Substitutions in a minibinder against a Micrococcales peroxidase-related enzyme

A tryptophan stood out in the largely helical site on the target, a peroxidase-related enzyme from Micrococcales. The binder was a 63-residue miniprotein with two helices, and a script made each mutant from the running best. Every structure and outcome here reflected a prediction of the interface, and none was measured at the bench.

Target sequence: MEVPAEDELTEEQRASFASKASTNSVYFRMLSLTPGVTRARSELDNAIFLPRDGMPKAERELAAAVTSKVNDCIYCASVHARKAAGFSKREEEVDALLAAQLERNADWISADLAPLAEGQDERWSAIVTAAAELSRPRPALGAAHLEALRAQGLDDHEITDLLTASAFFAWANRLMLSLGDPSLPDAA

Starting binder: MLKRLKEKLKLFKNALKRVKEYDKKYSEENDSDYGDIWIEAFEDFDEIINAAIFAFKKLLKEV

Modelled complex:
């Protein structure tokens, strides 16, 4: 599939992005081949990640990074972990998440995801665990995960933000891996 | 919680509707599976959201 150059984008394609900076991204230019669909993705992205109320932005980005680690989308994991570090200033915790080694079986169903939560405090451990268990090929999020989040002070709005950030990245990771995953790119 | 999840799910269902409408138009002009990639990716999202709704409904029944 041929990627349009930056100067080859139409007005409709440019308008399909959440950010003007997306024109610098090979991945987003590839998405823009279907600009109506890309606009829908951008509207979802903005609805989940731009609001200032609800779950703190750092923690929404953390959930996205966790889902991306589970799905082995290295690009998405790196980008969103670095945003989580930027918003939180918790670089060591983010480094630990990115460095976590996951042992995967052939179908990824029975992977032990506990390493993702190592080095995190109680609040981030609850968030990481819930996002990871939700993101399995067969989602394993249960009542105990929700109770752990509530014990860490997350209200219904914040838990909803966590769940939707992870869910958004289930399809965003699939799109990235299918359309043009640049293995381990620099910060976009 | 369930109400907020349903509101967010409505946004995703609207996005899926737009994907299907575009794929229909695109397949008339092209011999490509590009739209199918979007639909398959959205199915992963749909499965996860339904699992979250199911888990939350089980939590609410713990009365």
């Amino acid at each position: 599939m041929e990627v349009p150059a930056e100067d080859e984008l139409t007005e409709e394609q440019r308008a399909s992005f959440a950010s003007k900076a997306s024109t610098n991204s090979v991945y987003f230019r590839m998405l823009s081949l279907t600009p109506g669909v890309t606009r829908a993705r951008s509207e979802l992205d903005n609805a989940i990640f731009l609001p200032r109320d609800g779950m703190p932005k750092a923690e929404r980005e953390l959930a996205a990074a966790v889902t991306s680690k589970v799905n082995d989308c290295i690009y998405c994991a790196s980008v969103h972990a670095r945003k989580a570090a930027g918003f939180s200033k918790r670089e060591e915790e983010v480094d630990a998440l990115l460095a976590a080694q996951l042992e995967r079986n052939a179908d990824w169903i029975s992977a032990d995801l506990a390493p993702l939560a190592e080095g995190q405090d109680e609040r981030w451990s609850a968030i990481v665990t819930a996002a990871a268990e939700l993101s399995r090929p067969r989602p394993a999020l249960g009542a105990a995960h929700l109770e752990a989040l509530r014990a860490q002070g997350l209200d219904d709005h914040e838990i909803t933000d966590l769940l939707t950030a992870s869910a958004f990245f289930a399809w965003a990771n699939r799109l990235m891996l299918s359309l043009g995953d640049p293995s381990l790119p620099d910060a976009a | 919680m369930l109400k907020r999840l349903k509101e967010k799910l409505k946004l995703f269902k609207n996005a899926l509707k737009r994907v299907k409408e575009y794929d229909k138009k695109y397949s008339e002009e092209n011999d490509s599976d590009y739209g199918d990639i979007w639909i398959e990716a959205f199915e992963d999202f749909d499965e996860i959201i339904n699992a979250a709704i199911f888990a939350f409904k089980k939590l609410l029944k713990e009365v």

Substituted positions always belonged to the binder.

1. Ile49 to Glu placed an acid in helix 2. The starting design could not be docked reliably, so the isoleucine's partners were unknown. The mutant ranked lower. Its placement was also uncertain, leaving no contacts to explain the decline.

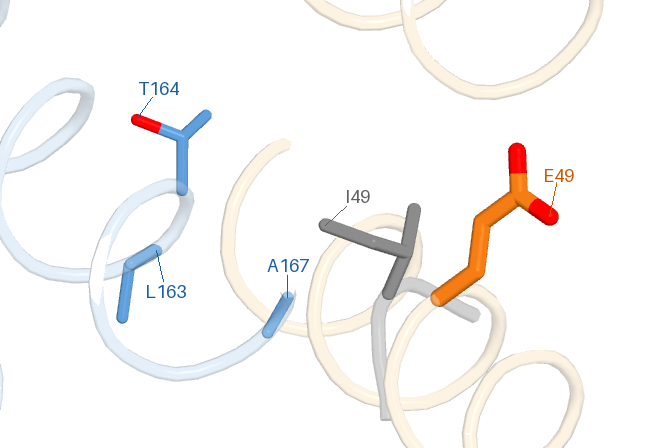
Ile49 (gray) to Glu (orange), with target Leu163, Thr164 and Ala167 in blue. Only one of the repeated predictions is pictured each time, with dashes for its possible hydrogen bonds; the text goes by what most predictions agree on, which may be fewer bonds.

2. Phe56 to Tyr added a hydroxyl to a helix 2 ring with no established contacts. Predicted binding was essentially unchanged, and the starting design stayed. The tyrosine lay against target Leu146 and hydrogen-bonded to target Arg150 and Asp156, but these contacts brought no clear advantage.

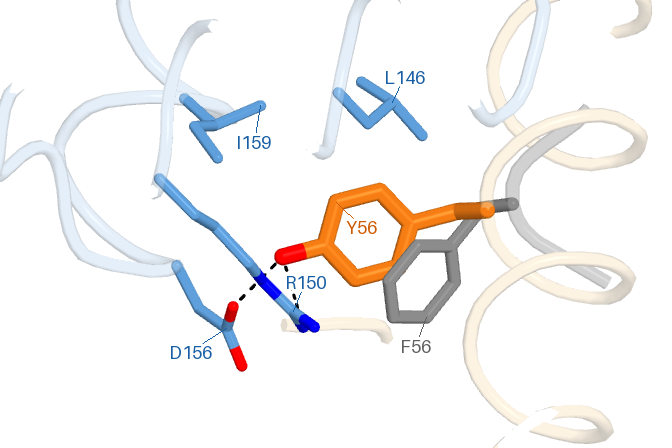
Phe56 to Tyr, with target Leu146, Arg150, Asp156 and Ile159.

3. Tyr22 to Gly removed a helix 1 ring whose partners were likewise unknown. The mutant ranked about level with the start and was dropped. Neither design had a dependable pose, so the tie said little about the ring's value.

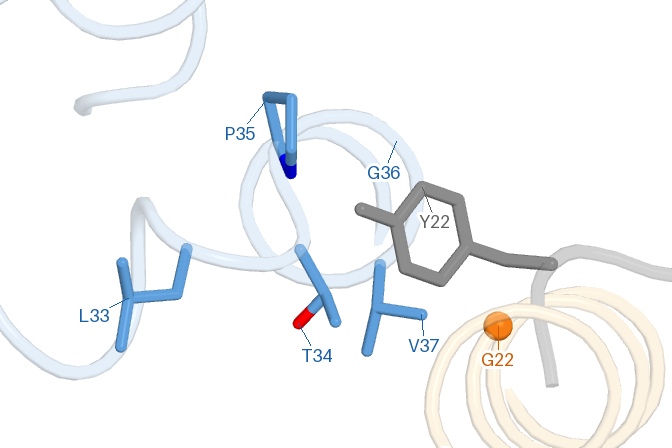
Tyr22 to Gly, with target Leu33 through Val37.

4. Arg18 to Lys in helix 1 came with Ile37 to Asp, Asp44 to Asn and Ala55 to Gly in helix 2. None of the old residues had assignable contacts. The combination was inferior by the score. It remained poorly located on the target, and no single substitution could be blamed.

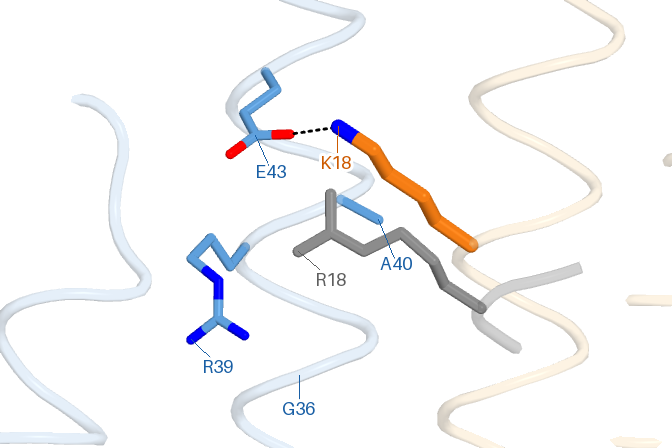
Arg18 to Lys, with target Gly36, Arg39, Ala40 and Glu43.

5. Arg18 to Lys was then made alone, again with no known partners for the arginine. This mutant ranked higher and became the running best. The binder now took a defined position, with Lys18 against target Val37. Since the charge was conserved, the slimmer side chain may simply have fitted better. The decline in mutant 4 therefore appeared to involve its other substitutions.

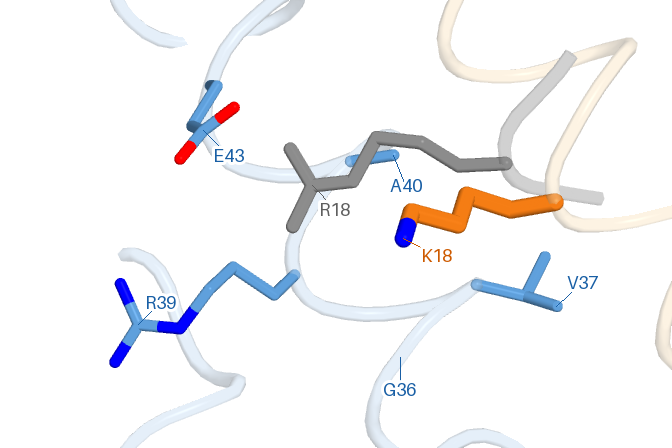
Arg18 to Lys, with target Gly36, Val37, Arg39, Ala40 and Glu43.

6. Lys8 to Arg in helix 1 joined Tyr34 to Phe, Ile48 to Val and Ile49 to Leu in helix 2. Lys8 had touched target Ile48, hydrogen-bonded to target Thr164 and formed a salt bridge with target Asp161. Tyr34 had lain among target Met1, Met30, Thr34 and Leu179, hydrogen-bonding to that threonine and nearby backbone. Binder Ile48 had met target Leu134 and Ala167, and Ile49 target Thr164 and Ala167. Predicted binding was improved, and all four were carried forward. Arg8 kept the lysine's contacts and added a hydrogen bond to the backbone of target Ala47. Phe34 kept the packing without the hydrogen bonds, Val48 also reached target Ala170, and Leu49 touched only target Ala167. Arginine's extra hydrogen-bond donors may have helped, but no substitution was tested separately.

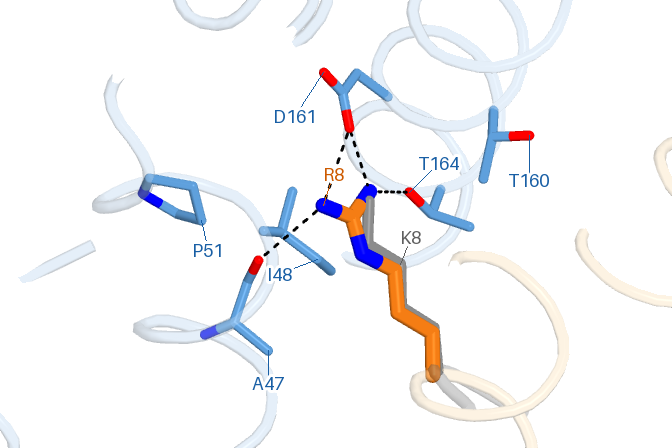
Lys8 to Arg, with target Ala47, Ile48, Asp161 and Thr164.

7. Ala55 to Trp greatly enlarged a helix 2 residue that rested on target Leu141. The change was computed to be roughly neutral and was not kept. The indole spread over target Leu141, Gly142, Ala143 and Leu146, and the residue hydrogen-bonded to the backbone of Leu141. This loop apparently had room for bulk without rewarding it.

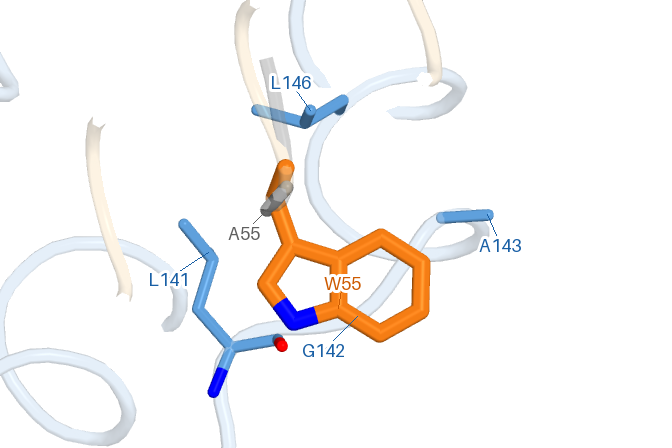
Ala55 to Trp, with target Leu141, Gly142, Ala143 and Leu146.

8. Leu11 to Ser shortened a helix 1 side chain seated against target Glu43 and Leu44. Predicted binding was sharply reduced, and the binder could no longer be placed with confidence. A small polar serine probably failed to replace the leucine's nonpolar packing, and it may also have weakened the helix.

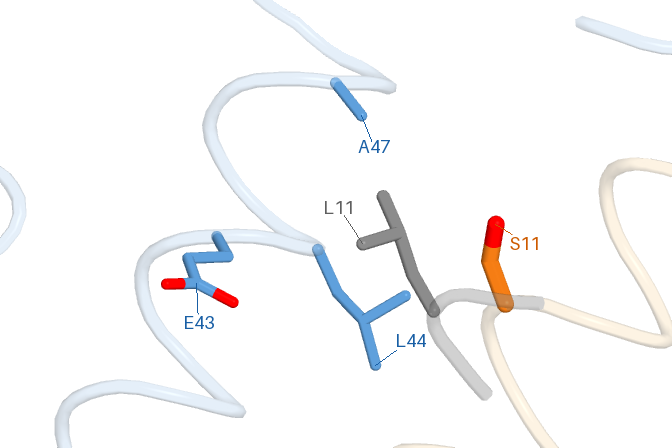
Leu11 to Ser, with target Glu43, Leu44 and Ala47.

9. Asp31 to Ser in the connecting loop accompanied Ile37 to Val, Phe42 to Glu and Leu59 to Arg in helix 2. On the target, the aspartate had grazed Met1, the isoleucine had met Ser178 and Leu179, the phenylalanine Trp171, and the leucine Leu146 and Arg150. The mutant ranked far lower. Ser31 and Glu42 made no persistent contact, while Val37 kept its partners. Arg59 kept its own and gained a salt bridge to target Asp156, but sat close to the positive Arg150. Uncovering the tryptophan and crowding like charges were both plausible costs, though they could not be separated.

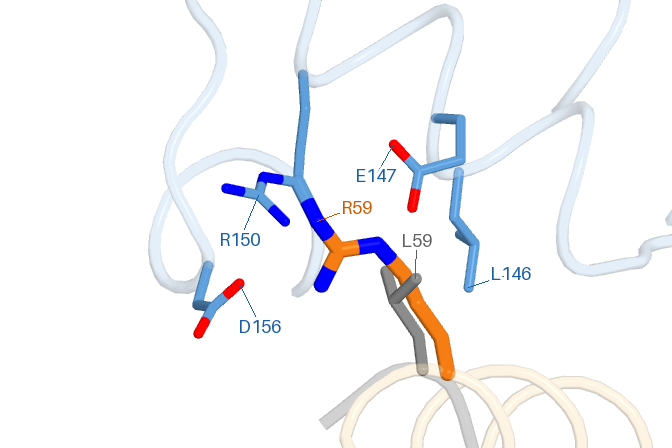
Leu59 to Arg, with target Leu146, Glu147, Arg150 and Asp156.

10. Trp38 to Leu and Phe45 to Leu replaced two aromatics in helix 2. Trp38 had contacted target Leu31, Val37, Trp171 and Leu175 and hydrogen-bonded to target Thr34. Phe45 had covered target Ala167, Phe168 and Trp171. The pair was superior by the score and entered the running best. Leu38 only brushed the target, and Leu45 retained target Ala167 and Trp171. Meanwhile, binder Tyr22 gained contact with target Pro35 and Gly36, including a hydrogen bond to the glycine's backbone. Less bulk on helix 2 may have let helix 1 settle closer.

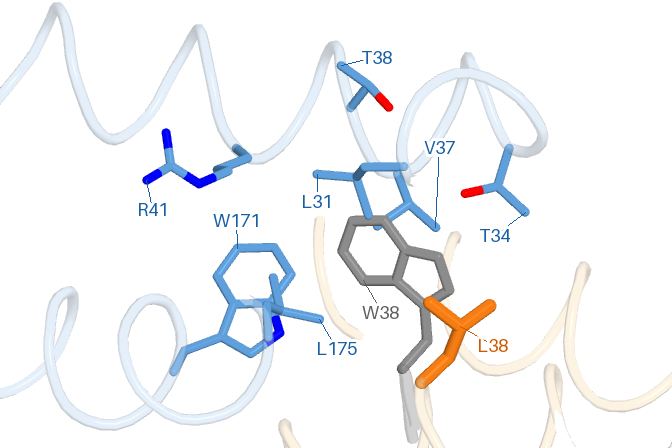
Trp38 to Leu, with target Leu31, Thr34, Val37, Trp171 and Leu175.

11. Ile37 to Asn and Ala55 to Phe altered opposite ends of helix 2. The isoleucine had leaned on target Ser178 and Leu179, and the alanine on target Leu141 and Gly142. Together they were computed to be unfavorable. Asn37 scarcely reached its partners, Phe55 touched only Leu141, and binder Leu49 and Ala52 lost contact with target Ala167 and Leu163, respectively. Because tryptophan had been tolerated at 55, the polar asparagine was the likelier cause, though it was not isolated.

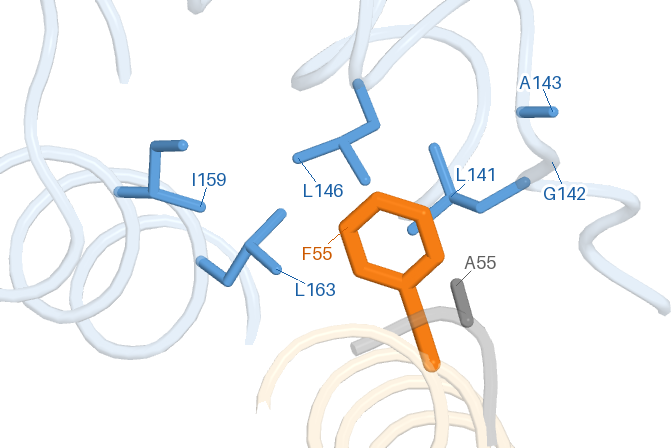
Ala55 to Phe, with target Leu141, Gly142, Leu146 and Leu163.

12. Ile37 to Asp was paired with Ala52 to Leu in helix 2. Ile37 had touched target Ser178 and Leu179, while Ala52 had nestled against target Leu134 and Leu163. This mutant was far inferior by the score. The binder shifted, leaving Asp37 in faint contact with target Leu179 and Leu52 on target Ala167. A charge beside a nonpolar patch, excess bulk at 52, or both could have displaced it.

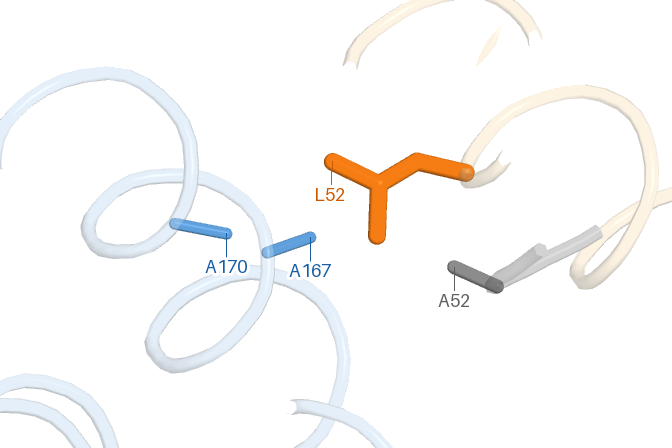
Ala52 to Leu, with target Ala167 and Ala170 and the earlier binder overlaid on the mutant's pose.

13. Arg4 to Tyr, at the start of helix 1, came with Leu49 to Val. Arg4 had formed salt bridges with target Asp53 and Asp161 and touched target His157 and Thr160, although it lay near the like charge of target Arg60. Leu49 had met target Ala167. Predicted binding was greatly reduced. Tyr4 lay on target Asp156, His157 and Thr160, Val49 had no lasting contact, and binder Arg8 lost its bond to target Ala47. The ring may have disturbed helix 1, or valine may have been too short.

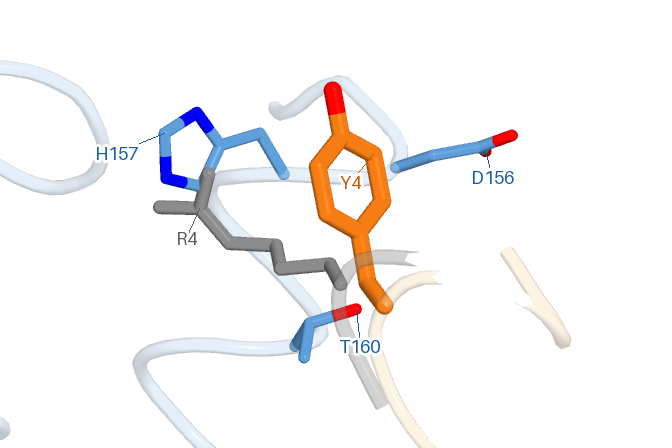
Arg4 to Tyr, with target Asp156, His157 and Thr160 and the earlier binder overlaid on the mutant's pose.

14. Arg4 to Pro replaced the same arginine, which had bridged target Asp53 and Asp161 near target Arg60. The mutant ranked higher and became the running best. Pro4 touched only target His157, while binder Asp44 and Glu47 gained contacts with target Ala170 and Pro139, respectively, and a few contacts elsewhere lapsed. The salt bridges were evidently dispensable. Relief of repulsion may have helped, but the tyrosine mutant had also removed that charge, so proline's compact shape and its fit at a helix start may have mattered too.

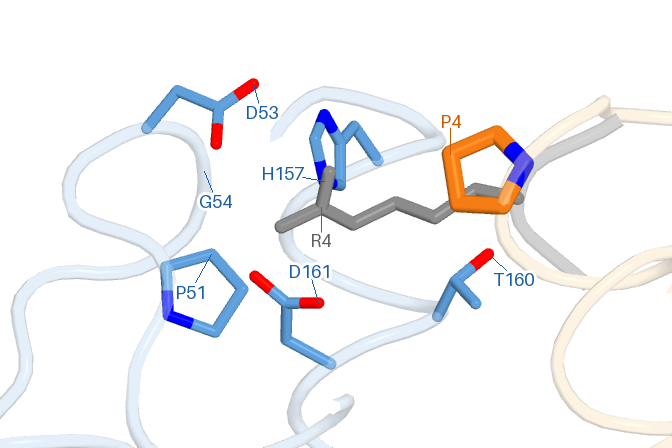
Arg4 to Pro, with target Asp53, His157, Thr160 and Asp161.

15. Asp31 to Asn in the loop was combined with Leu49 to Val, Ala51 to Asp and Leu60 to Ile in helix 2. The old residues had touched target Met1, Ala167, Pro139 and Asp156, respectively. The set was computed to be strongly unfavorable, and no trustworthy pose remained to explain why. Candidates included a charge facing the nonpolar proline and the valine shared with mutant 13.

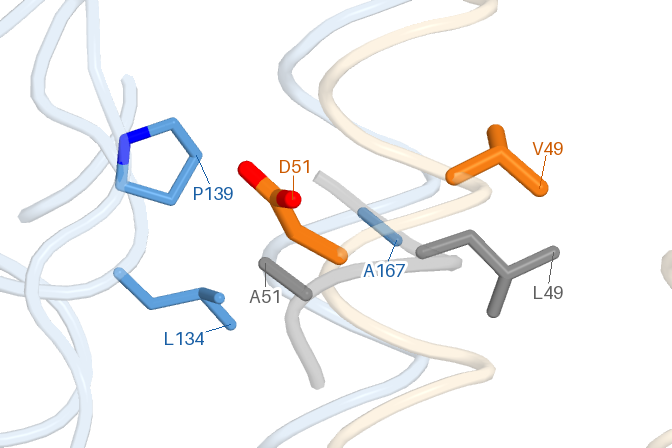
Ala51 to Asp and Leu49 to Val, overlaid on the earlier design's pose, with target Leu134, Pro139 and Ala167.

16. Ala52 to Leu, on its own, enlarged the residue facing target Leu134 and Leu163. It ranked far lower than the running best. The binder lost its defined placement, suggesting a space that admitted a methyl group but not leucine. This substitution alone could have accounted for the decline in mutant 12.

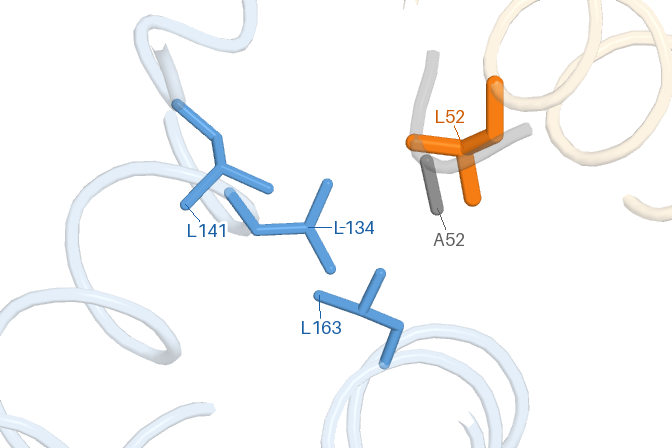
Ala52 to Leu, with target Leu134, Leu141 and Leu163.

Mutant 14 was the best design overall, ranking far higher than the start, with a confidently predicted interface. It carried Arg4 to Pro, Lys8 to Arg, Arg18 to Lys, Tyr34 to Phe, Trp38 to Leu, Phe45 to Leu, Ile48 to Val and Ile49 to Leu.

Final binder: MLKPLKERLKLFKNALKKVKEYDKKYSEENDSDFGDILIEAFEDLDEVLNAAIFAFKKLLKEV

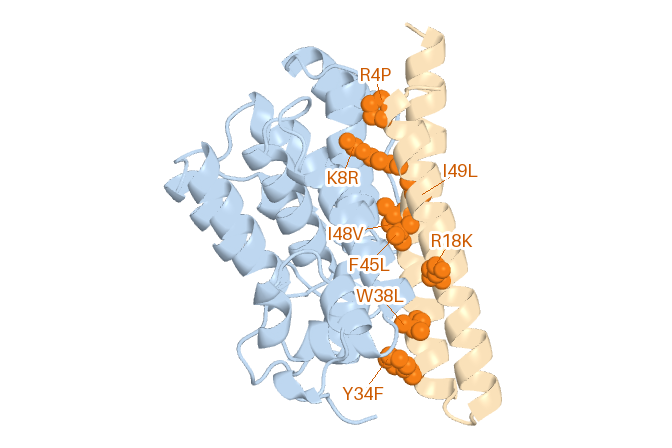
The final complex, with the target pale blue, the binder pale orange and side chains that differ from the start as orange spheres.

The predictions favored two helices presenting a mostly nonpolar face with carefully sized side chains. Single substitutions gave the clearest preferences: proline at binder position 4 beside target His157, leucine at 11 against target Leu44, lysine at 18 by target Val37, and a small alanine at 52 against target Leu134 and Leu163.

Grouped substitutions and modelled contacts gave softer support to binder Ile37 on target Leu179, binder Phe42 and Leu45 around target Trp171, a modestly sized Leu38, and binder Val48 and Leu49 over target Ala167. Polar contacts completed the face. Binder Arg8 engaged target Asp161, Thr164 and the Ala47 backbone, binder Tyr22 bonded to target Gly36, and binder Glu40 and Asp44 paired with target Arg174.

The predictions argued against serine at binder position 11 and leucine at 52 and, less certainly, against polar residues at 37, acids at 42 or 51, valine at 49 and arginine at 59. Extra bulk at 55 brought no predicted benefit, even when it added contacts.